The target is an acyltransferase from Hymenobacter sp. HDW8, and the sequence used here may cover just one domain of the enzyme. The site lies mainly along its N-terminal stretch, where short strands and loops offer backbone groups for hydrogen bonding.

Target sequence: MYITTAAQIGDYTHLSPYITVIGGAQSTLIVEDFVTIAAGSRLICGSDRFMGDGFTSVTAPEQYRDTVDFGTIRCAKFSGIGTNVVIMPNVTIAEGSVIGACSLVTKDTEPWTIYVGVPARPIKIRPRAKMLEYAKQLGY

The starting design is a 79-residue minibinder: SPHVVIYEEDGHIPPDLQLEKGKVTIEPDEEKGIMTFIMEEKNDELVDAIVNAAKKTGKFDVKVEEDGQKVTIIVKKKN

Here is the predicted structure of the unmutated complex.
């Protein structure tokens, strides 16, 4: 994992190889309990402002450059992030939500819902009953 | 076993980060060139994984501080 941000990583989590977490020290990744993030996913906690009034190039004179938008990505309990997913700043992957491989997530997701595509859209409801029961047995 | 990897360009496939119990907080300080890892519950395998990953390139100084169950790993870029 390559990381430039702050992070909080919970219990029973799995972050696979080649994950990048970017946005600098003022941005944050929150990974709650029972979250899996598959290989190659890009977690863009902070980004350049493309709707600002300045240049985004770091080679431009500083007085003409826009600022970086700092933010937070939160992967809530029981969520899953597929291989090669891109998540934009200030997105919450809701409890139990799953993102299919090669998806672009630009907005918060609904709980216990599977999302796919560019941009990601909901396609199916995810079962929760057994997972919640097992977590309760572990004291969660 | 939990593994934490600071990725470097060396052609090796980095291992996964897997946690059972033992939450991890990561706190960068870009001005000081420091990355701090905080565990409220000691996990020797995770400590070894972070320390070994940080030392792999020789570019970082690593300090481990223990206070009861709490472990703090301070990773600083060499001057």
């Amino acid at each position: 994992m390559y990381i430039t941000t702050a992070a909080q990583i919970g219990d029973y989590t799995h972050l696979s190889p080649y994950i990048t977490v970017i946005g600098g020290a003022q941005s944050t990744l929150i990974v709650e309990d029972f979250v899996t993030i598959a290989a190659g996913s890009r977690l863009i906690c902070g980004s350049d402002r493309f709707m600002g009034d300045g240049f985004t190039s770091v080679t431009a004179p500083e007085q003409y450059r826009d600022t970086v938008d700092f933010g937070t990505i939160r992967c809530a309990k029981f969520s899953g992030i597929g291989t090669n997913v891109v998540i934009m700043p200030n997105v919450t992957i809701a409890e139990g939500s799953v993102i299919g491989a090669c998806s672009l997530v630009t907005k918060d997701t609904e709980p216990w819902t599977i999302y796919v595509g560019v941009p990601a859209r909901p396609i199916k409801i995810r079962p929760r009953a057994k997972m919640l029961e097992y977590a309760k047995q572990l004291g969660y | 076993s939990p593994h934490v990897v600071i990725y470097e360009e060396d052609g090796h496939i980095p291992p996964d980060l897997q946690l059972e119990k033992g939450k991890v907080t990561i706190e960068p300080d870009e001005e000081k060139g420091i990355m701090t890892f905080i565990m409220e519950e000691k996990n020797d395998e995770l400590v070894d994984a972070i320390v070994n990953a940080a030392k792999k390139t020789g570019k970082f100084d690593v300090k481990v501080e223990e206070d009861g169950q709490k472990v703090t790993i301070i990773v600083k870029k060499k001057n």

All structures and outcomes described here are computed predictions, plausible but not verified by measurement.

The starting binder engages the target through its second and third strands and the loop between them. Binder Leu17 pairs its backbone with target Leu15, as do binder Leu19 with target Tyr12 and Thr13, binder Val24 with target Ile9, and binder Ile26 with target Ala7. Leu19 also rests against target Ile9, while binder Lys23 forms salt bridges with target Asp11 and Asp33. Every mutation is made in the binder and judged against the current lead, initially this design.

With E20G, predicted affinity is higher, and the mutant becomes the current lead. Glycine keeps this loop position's backbone hydrogen bond to target Tyr12 but gives up the glutamate's packing against it. Further away, binder His12 and Pro15 settle against target Tyr2 and Ile3, binder Asp16 trades its hydrogen bond to target His14 for one to the target Met1 backbone, and binder Pro14 leaves target Pro17 and Tyr18. The benefit may come from this shift toward the target's N-terminus, since nothing is gained locally.

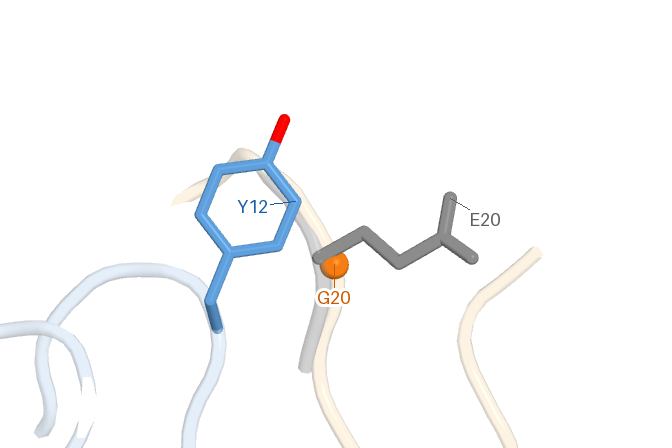
E20G beside target Tyr12, with the old side chain in gray, the new residue in orange and the target in blue. Dashes in these pictures mark polar contacts in a single prediction; the text goes by what most predictions agree on, which may be fewer bonds.

P15T is predicted to be harmful and is dropped. In the second strand, the binder's proline makes a backbone hydrogen bond with target Met1 and lies against target Ile3. Threonine does neither and only grazes target Pro17. The contacts of binder His12, Asp16 and Glu30 with target Tyr2, Met1 and Thr4 also disappear, suggesting that proline helps organize this end of the interface.

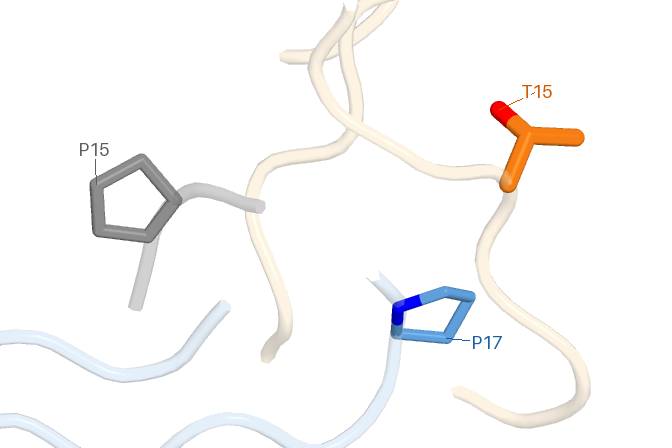
P15T near target Pro17, with the old binder superimposed on the new pose.

V24L leaves predicted binding essentially unchanged, so the current lead stays. Both residues pair the third strand's backbone with target Ile9, and the longer leucine also presses against that residue. Meanwhile, binder His12 and Pro15 lose their contacts with the target's first residues, and binder His3, Val5 and Ile6 engage that region instead. The gains and losses may cancel.

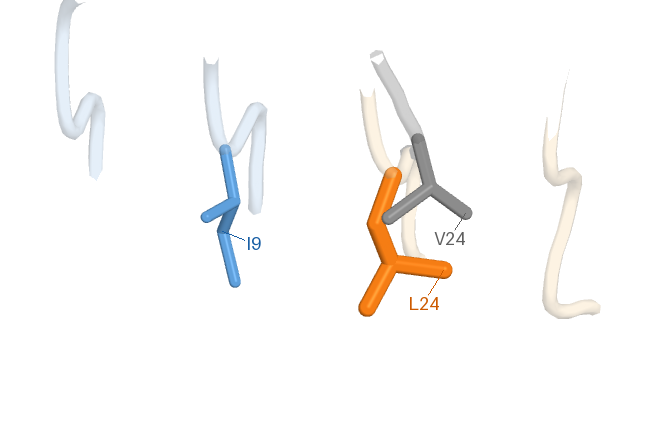
V24L next to target Ile9.

The P28T mutant is a poorer predicted binder and is set aside. Binder Pro28, in the third strand, sits against target Thr4 and Thr5. Threonine hydrogen-bonds to the backbone of both but packs only against Thr4. A hydroxyl must shed water to make such bonds, which may be why they bring no net benefit.

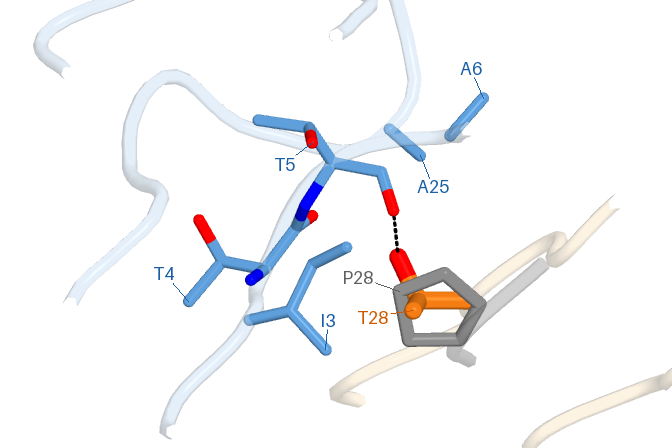
P28T among target Ile3, Thr4, Thr5, Ala6 and Ala25.

G20S is predicted to be harmless but no improvement, and glycine is retained. Serine preserves the backbone hydrogen bond with target Tyr12 and restores some side-chain contact with it. That extra contact appears to count for little.

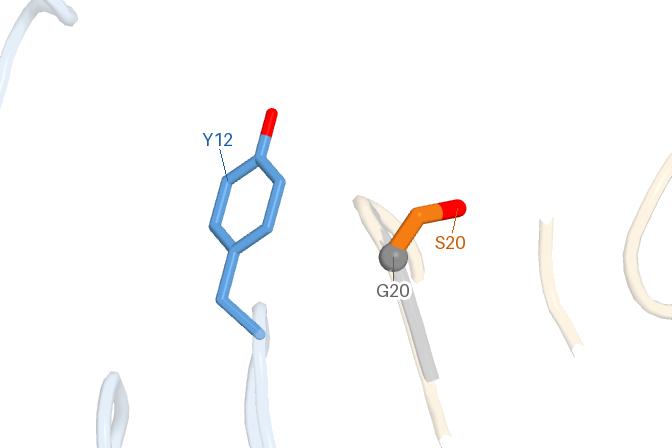
G20S alongside target Tyr12.

With M35L, the modelled interface improves, making E20G+M35L the current lead. The methionine, in the binder's fourth strand, only brushes target Ile3, and leucine has no persistent contact with the target. Direct contacts therefore do not explain the gain, although an effect on the binder's own packing is possible.

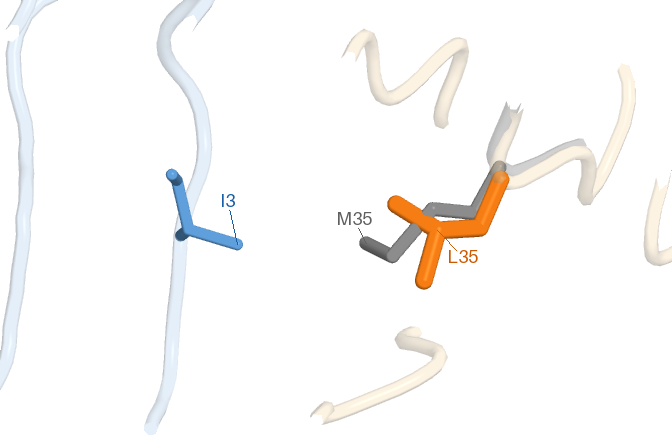
M35L and target Ile3.

V24L, now made alongside M35L, gives much lower predicted affinity and is rejected. As before, leucine keeps the backbone bond to target Ile9 and adds packing there, while binder His12 and Pro15 lose their hold on the target's N-terminus. This time the new contacts join binder Pro14 to target Tyr18 and binder Asp16 to target His14, and they seem to compensate poorly. The two V24L mutants differ only at binder position 35, showing how a residue with little target contact can change what is tolerated elsewhere.

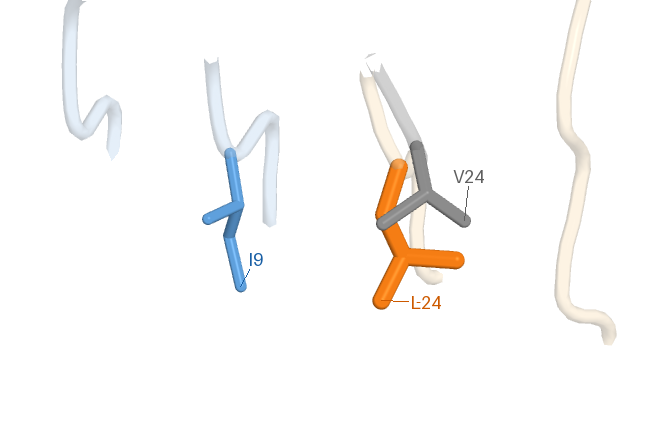
V24L shown with target Ile9.

The modelled interface deteriorates sharply with L19E, so leucine stays. Binder Leu19 lies against target Ile9 and pairs its backbone with target Thr13, whereas glutamate makes only a backbone hydrogen bond to target Tyr12. The binder shifts on the target, and its His12 and Pro15 lose their contacts, despite some new ones forming along the loop and third strand. A charged carboxylate is probably a poor substitute for a hydrophobic side chain next to an isoleucine.

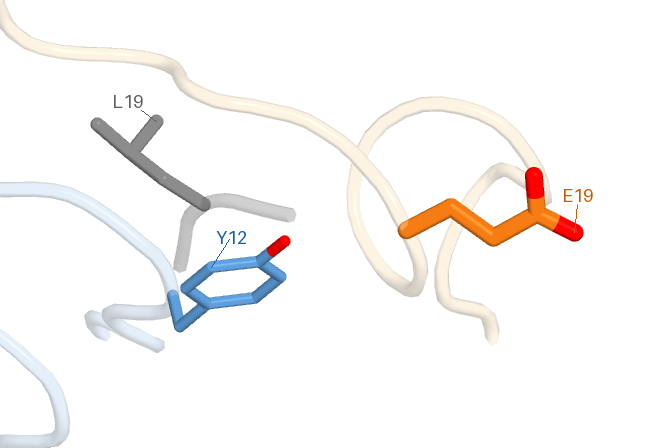
L19E near target Tyr12, with the old binder overlaid on the new pose.

For K21R, predicted affinity is about the same, and the mutation is not carried forward. Lysine in this loop leans on target Tyr12. Arginine does too, and also reaches the target's C-terminus, contacting Tyr140 and hydrogen-bonding to it and to the Leu138 backbone. The cost of immobilizing a long, flexible side chain may offset these additions.

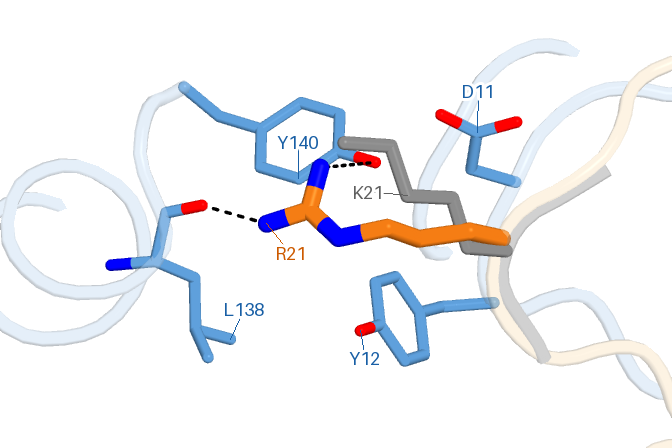
K21R with target Asp11, Tyr12, Leu138 and Tyr140.

P14H yields a far better predicted binder, and the current lead becomes P14H+E20G+M35L. Proline at this second-strand position makes only glancing contact with target Met1. Histidine hydrogen-bonds to the Met1 backbone and lies against target Tyr2. Its ring supplies both a polar group and a flat aromatic face, a combination that plausibly suits an available backbone next to a tyrosine.

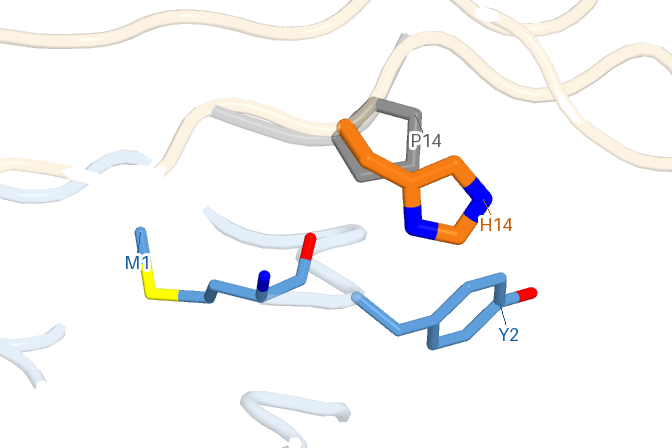
P14H beside target Met1 and Tyr2.

Q18R has no appreciable effect on predicted binding, and glutamine remains. Both side chains extend from the second strand to rest against target His14, and the added positive charge finds no new partner.

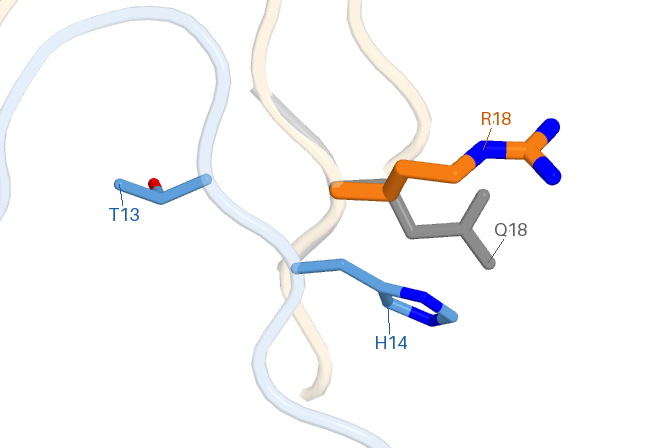
Q18R near target Thr13 and His14.

P28Y is predicted to be harmless, though it does not displace the current lead. Tyrosine keeps the contact with target Thr4 and loses that with Thr5, while binder Val24 gains packing against target Ile9. Threonine at this position also lost packing against Thr5, so that loss alone is unlikely to explain its poorer result. A ring beside Thr4 may simply suit better than a small polar group.

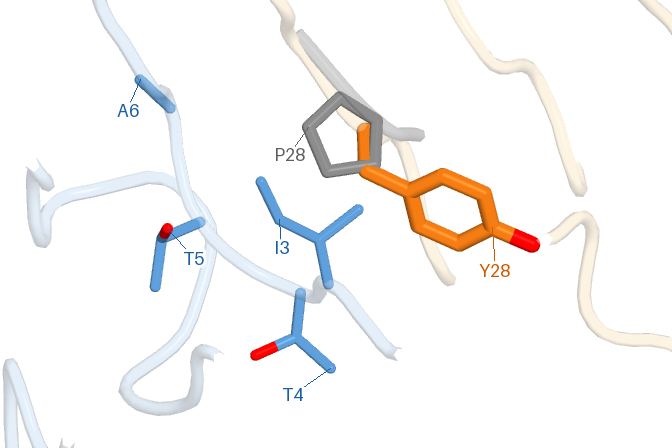
P28Y with target Ile3, Thr4, Thr5 and Ala6.

Predicted binding is greatly reduced by P15R, which is discarded. Arginine retains proline's backbone bond with target Met1 and its contact with target Ile3, and even adds packing against Met1 and a hydrogen bond to the Ile3 backbone. However, the neighbouring binder His14 loses its hydrogen bond to Met1. Together with P15T, this suggests that proline's restricted backbone positions its neighbours in a way that extra contacts cannot replace.

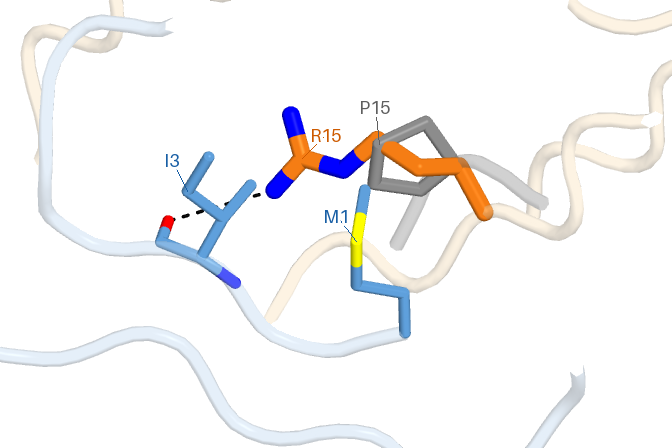
P15R next to target Met1 and Ile3.

With Q18E, the modelled interface neither improves nor deteriorates, and the current lead stands. Glutamate lies against target His14 as glutamine does, and binder Asp16 picks up a contact with target Pro17. Neutral, positive and negative side chains all fare alike at binder position 18, so charge seems unimportant there.

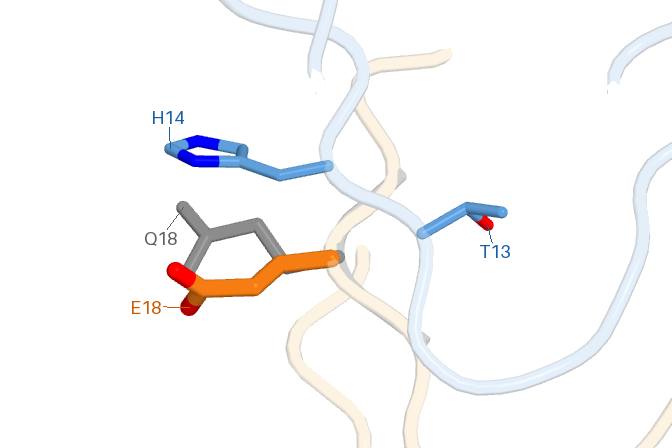
Q18E beside target Thr13 and His14.

G20E, which restores the starting residue, leaves predicted affinity about level, so glycine is kept. Glutamate again rests on target Tyr12 and preserves the backbone bond. Glycine's earlier advantage thus depends on context. Perhaps, with P14H and M35L present, the binder engages the target's N-terminus without help from this loop.

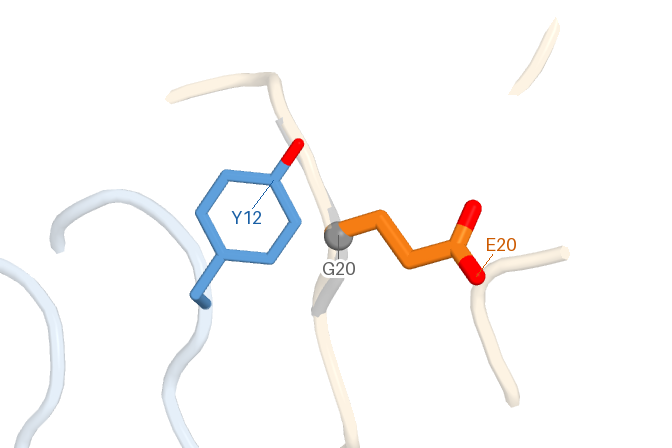
G20E alongside target Tyr12.

The T25V mutant is neither a better nor a poorer predicted binder and is not adopted. Threonine in the third strand only skims target Ala7 and Gln8. Valine, similar in shape but nonpolar, makes fuller contact with Gln8, apparently too little to matter.

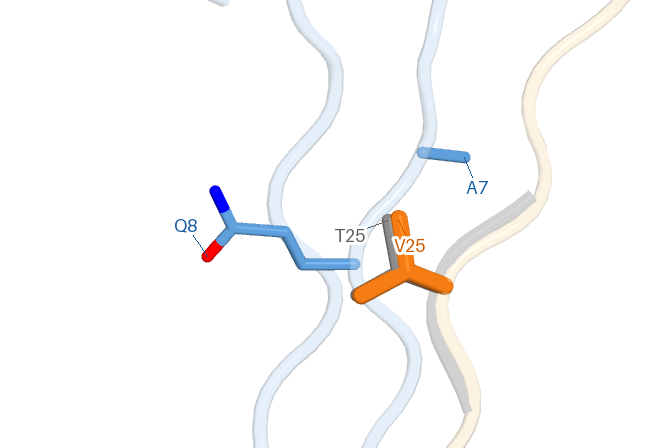
T25V near target Ala7 and Gln8.

Predicted binding is effectively unchanged by E27R, and glutamate stays. Either side chain at this third-strand position makes only marginal contact with target Ala6, which probably explains why reversing the charge is tolerated.

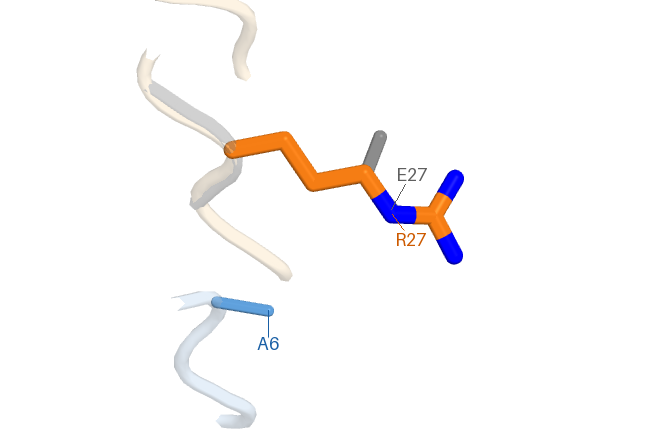
E27R and target Ala6.

D16N is predicted to be neutral and is not carried forward. Asparagine, like aspartate, hydrogen-bonds from the second strand to the backbone of target Met1, so a bond here does not appear to need a negative charge.

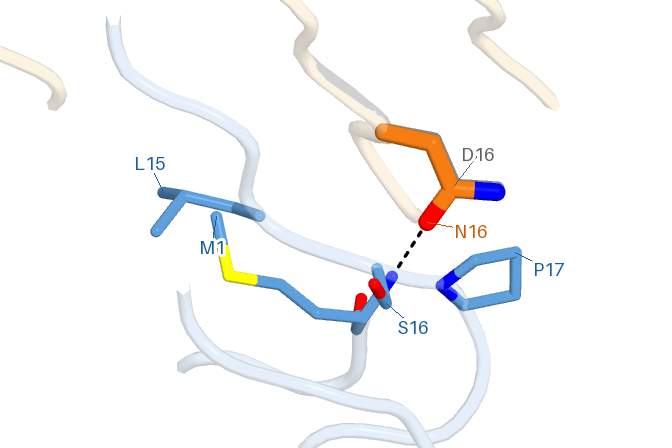
D16N among target Met1, Leu15, Ser16 and Pro17.

The best design overall is P14H+E20G+M35L, a far better predicted binder than the starting design, with a confidently modelled interface.

Its sequence is: SPHVVIYEEDGHIHPDLQLGKGKVTIEPDEEKGILTFIMEEKNDELVDAIVNAAKKTGKFDVKVEEDGQKVTIIVKKKN

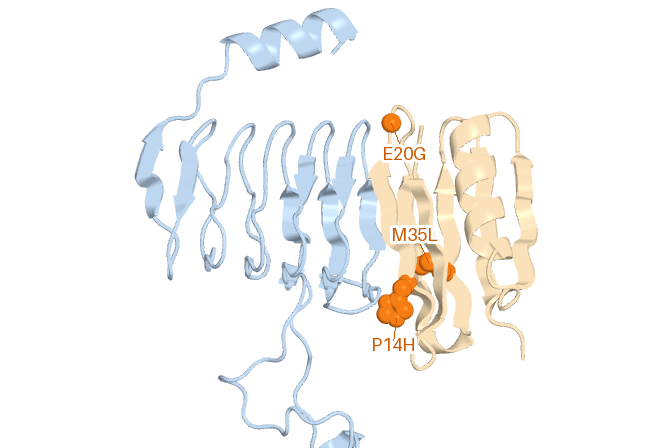
The final complex, with the target in pale blue, the binder in pale orange and the side chains that differ from the start as orange spheres.

For this target, the predictions favor a binder that pairs its backbone with target Ala7, Ile9, Tyr12, Thr13 and Leu15, here through binder positions 17, 19, 20, 24 and 26. Beside target Ile9 they favor hydrophobic side chains, with leucine at binder position 19 and the compact valine at 24. At the target's N-terminus they favor histidine at binder position 14, engaging Met1 and Tyr2, followed by proline at 15 against target Ile3. Leucine is preferred to methionine at binder position 35, although it makes no lasting target contact. Binder Lys23 keeps its salt bridges to target Asp11 and Asp33, but no mutant tests their importance.

Binder positions 16, 18, 21, 25 and 27 tolerate the replacements tried, and glycine at 20 helps in the starting design but is dispensable later. The predictions argue against glutamate at 19, replacing the proline at 15, threonine at 28, and leucine at 24 when 35 is also leucine. Added contacts alone are a poor guide to predicted affinity, especially when they come at the expense of the binder's hold on the target's first three residues.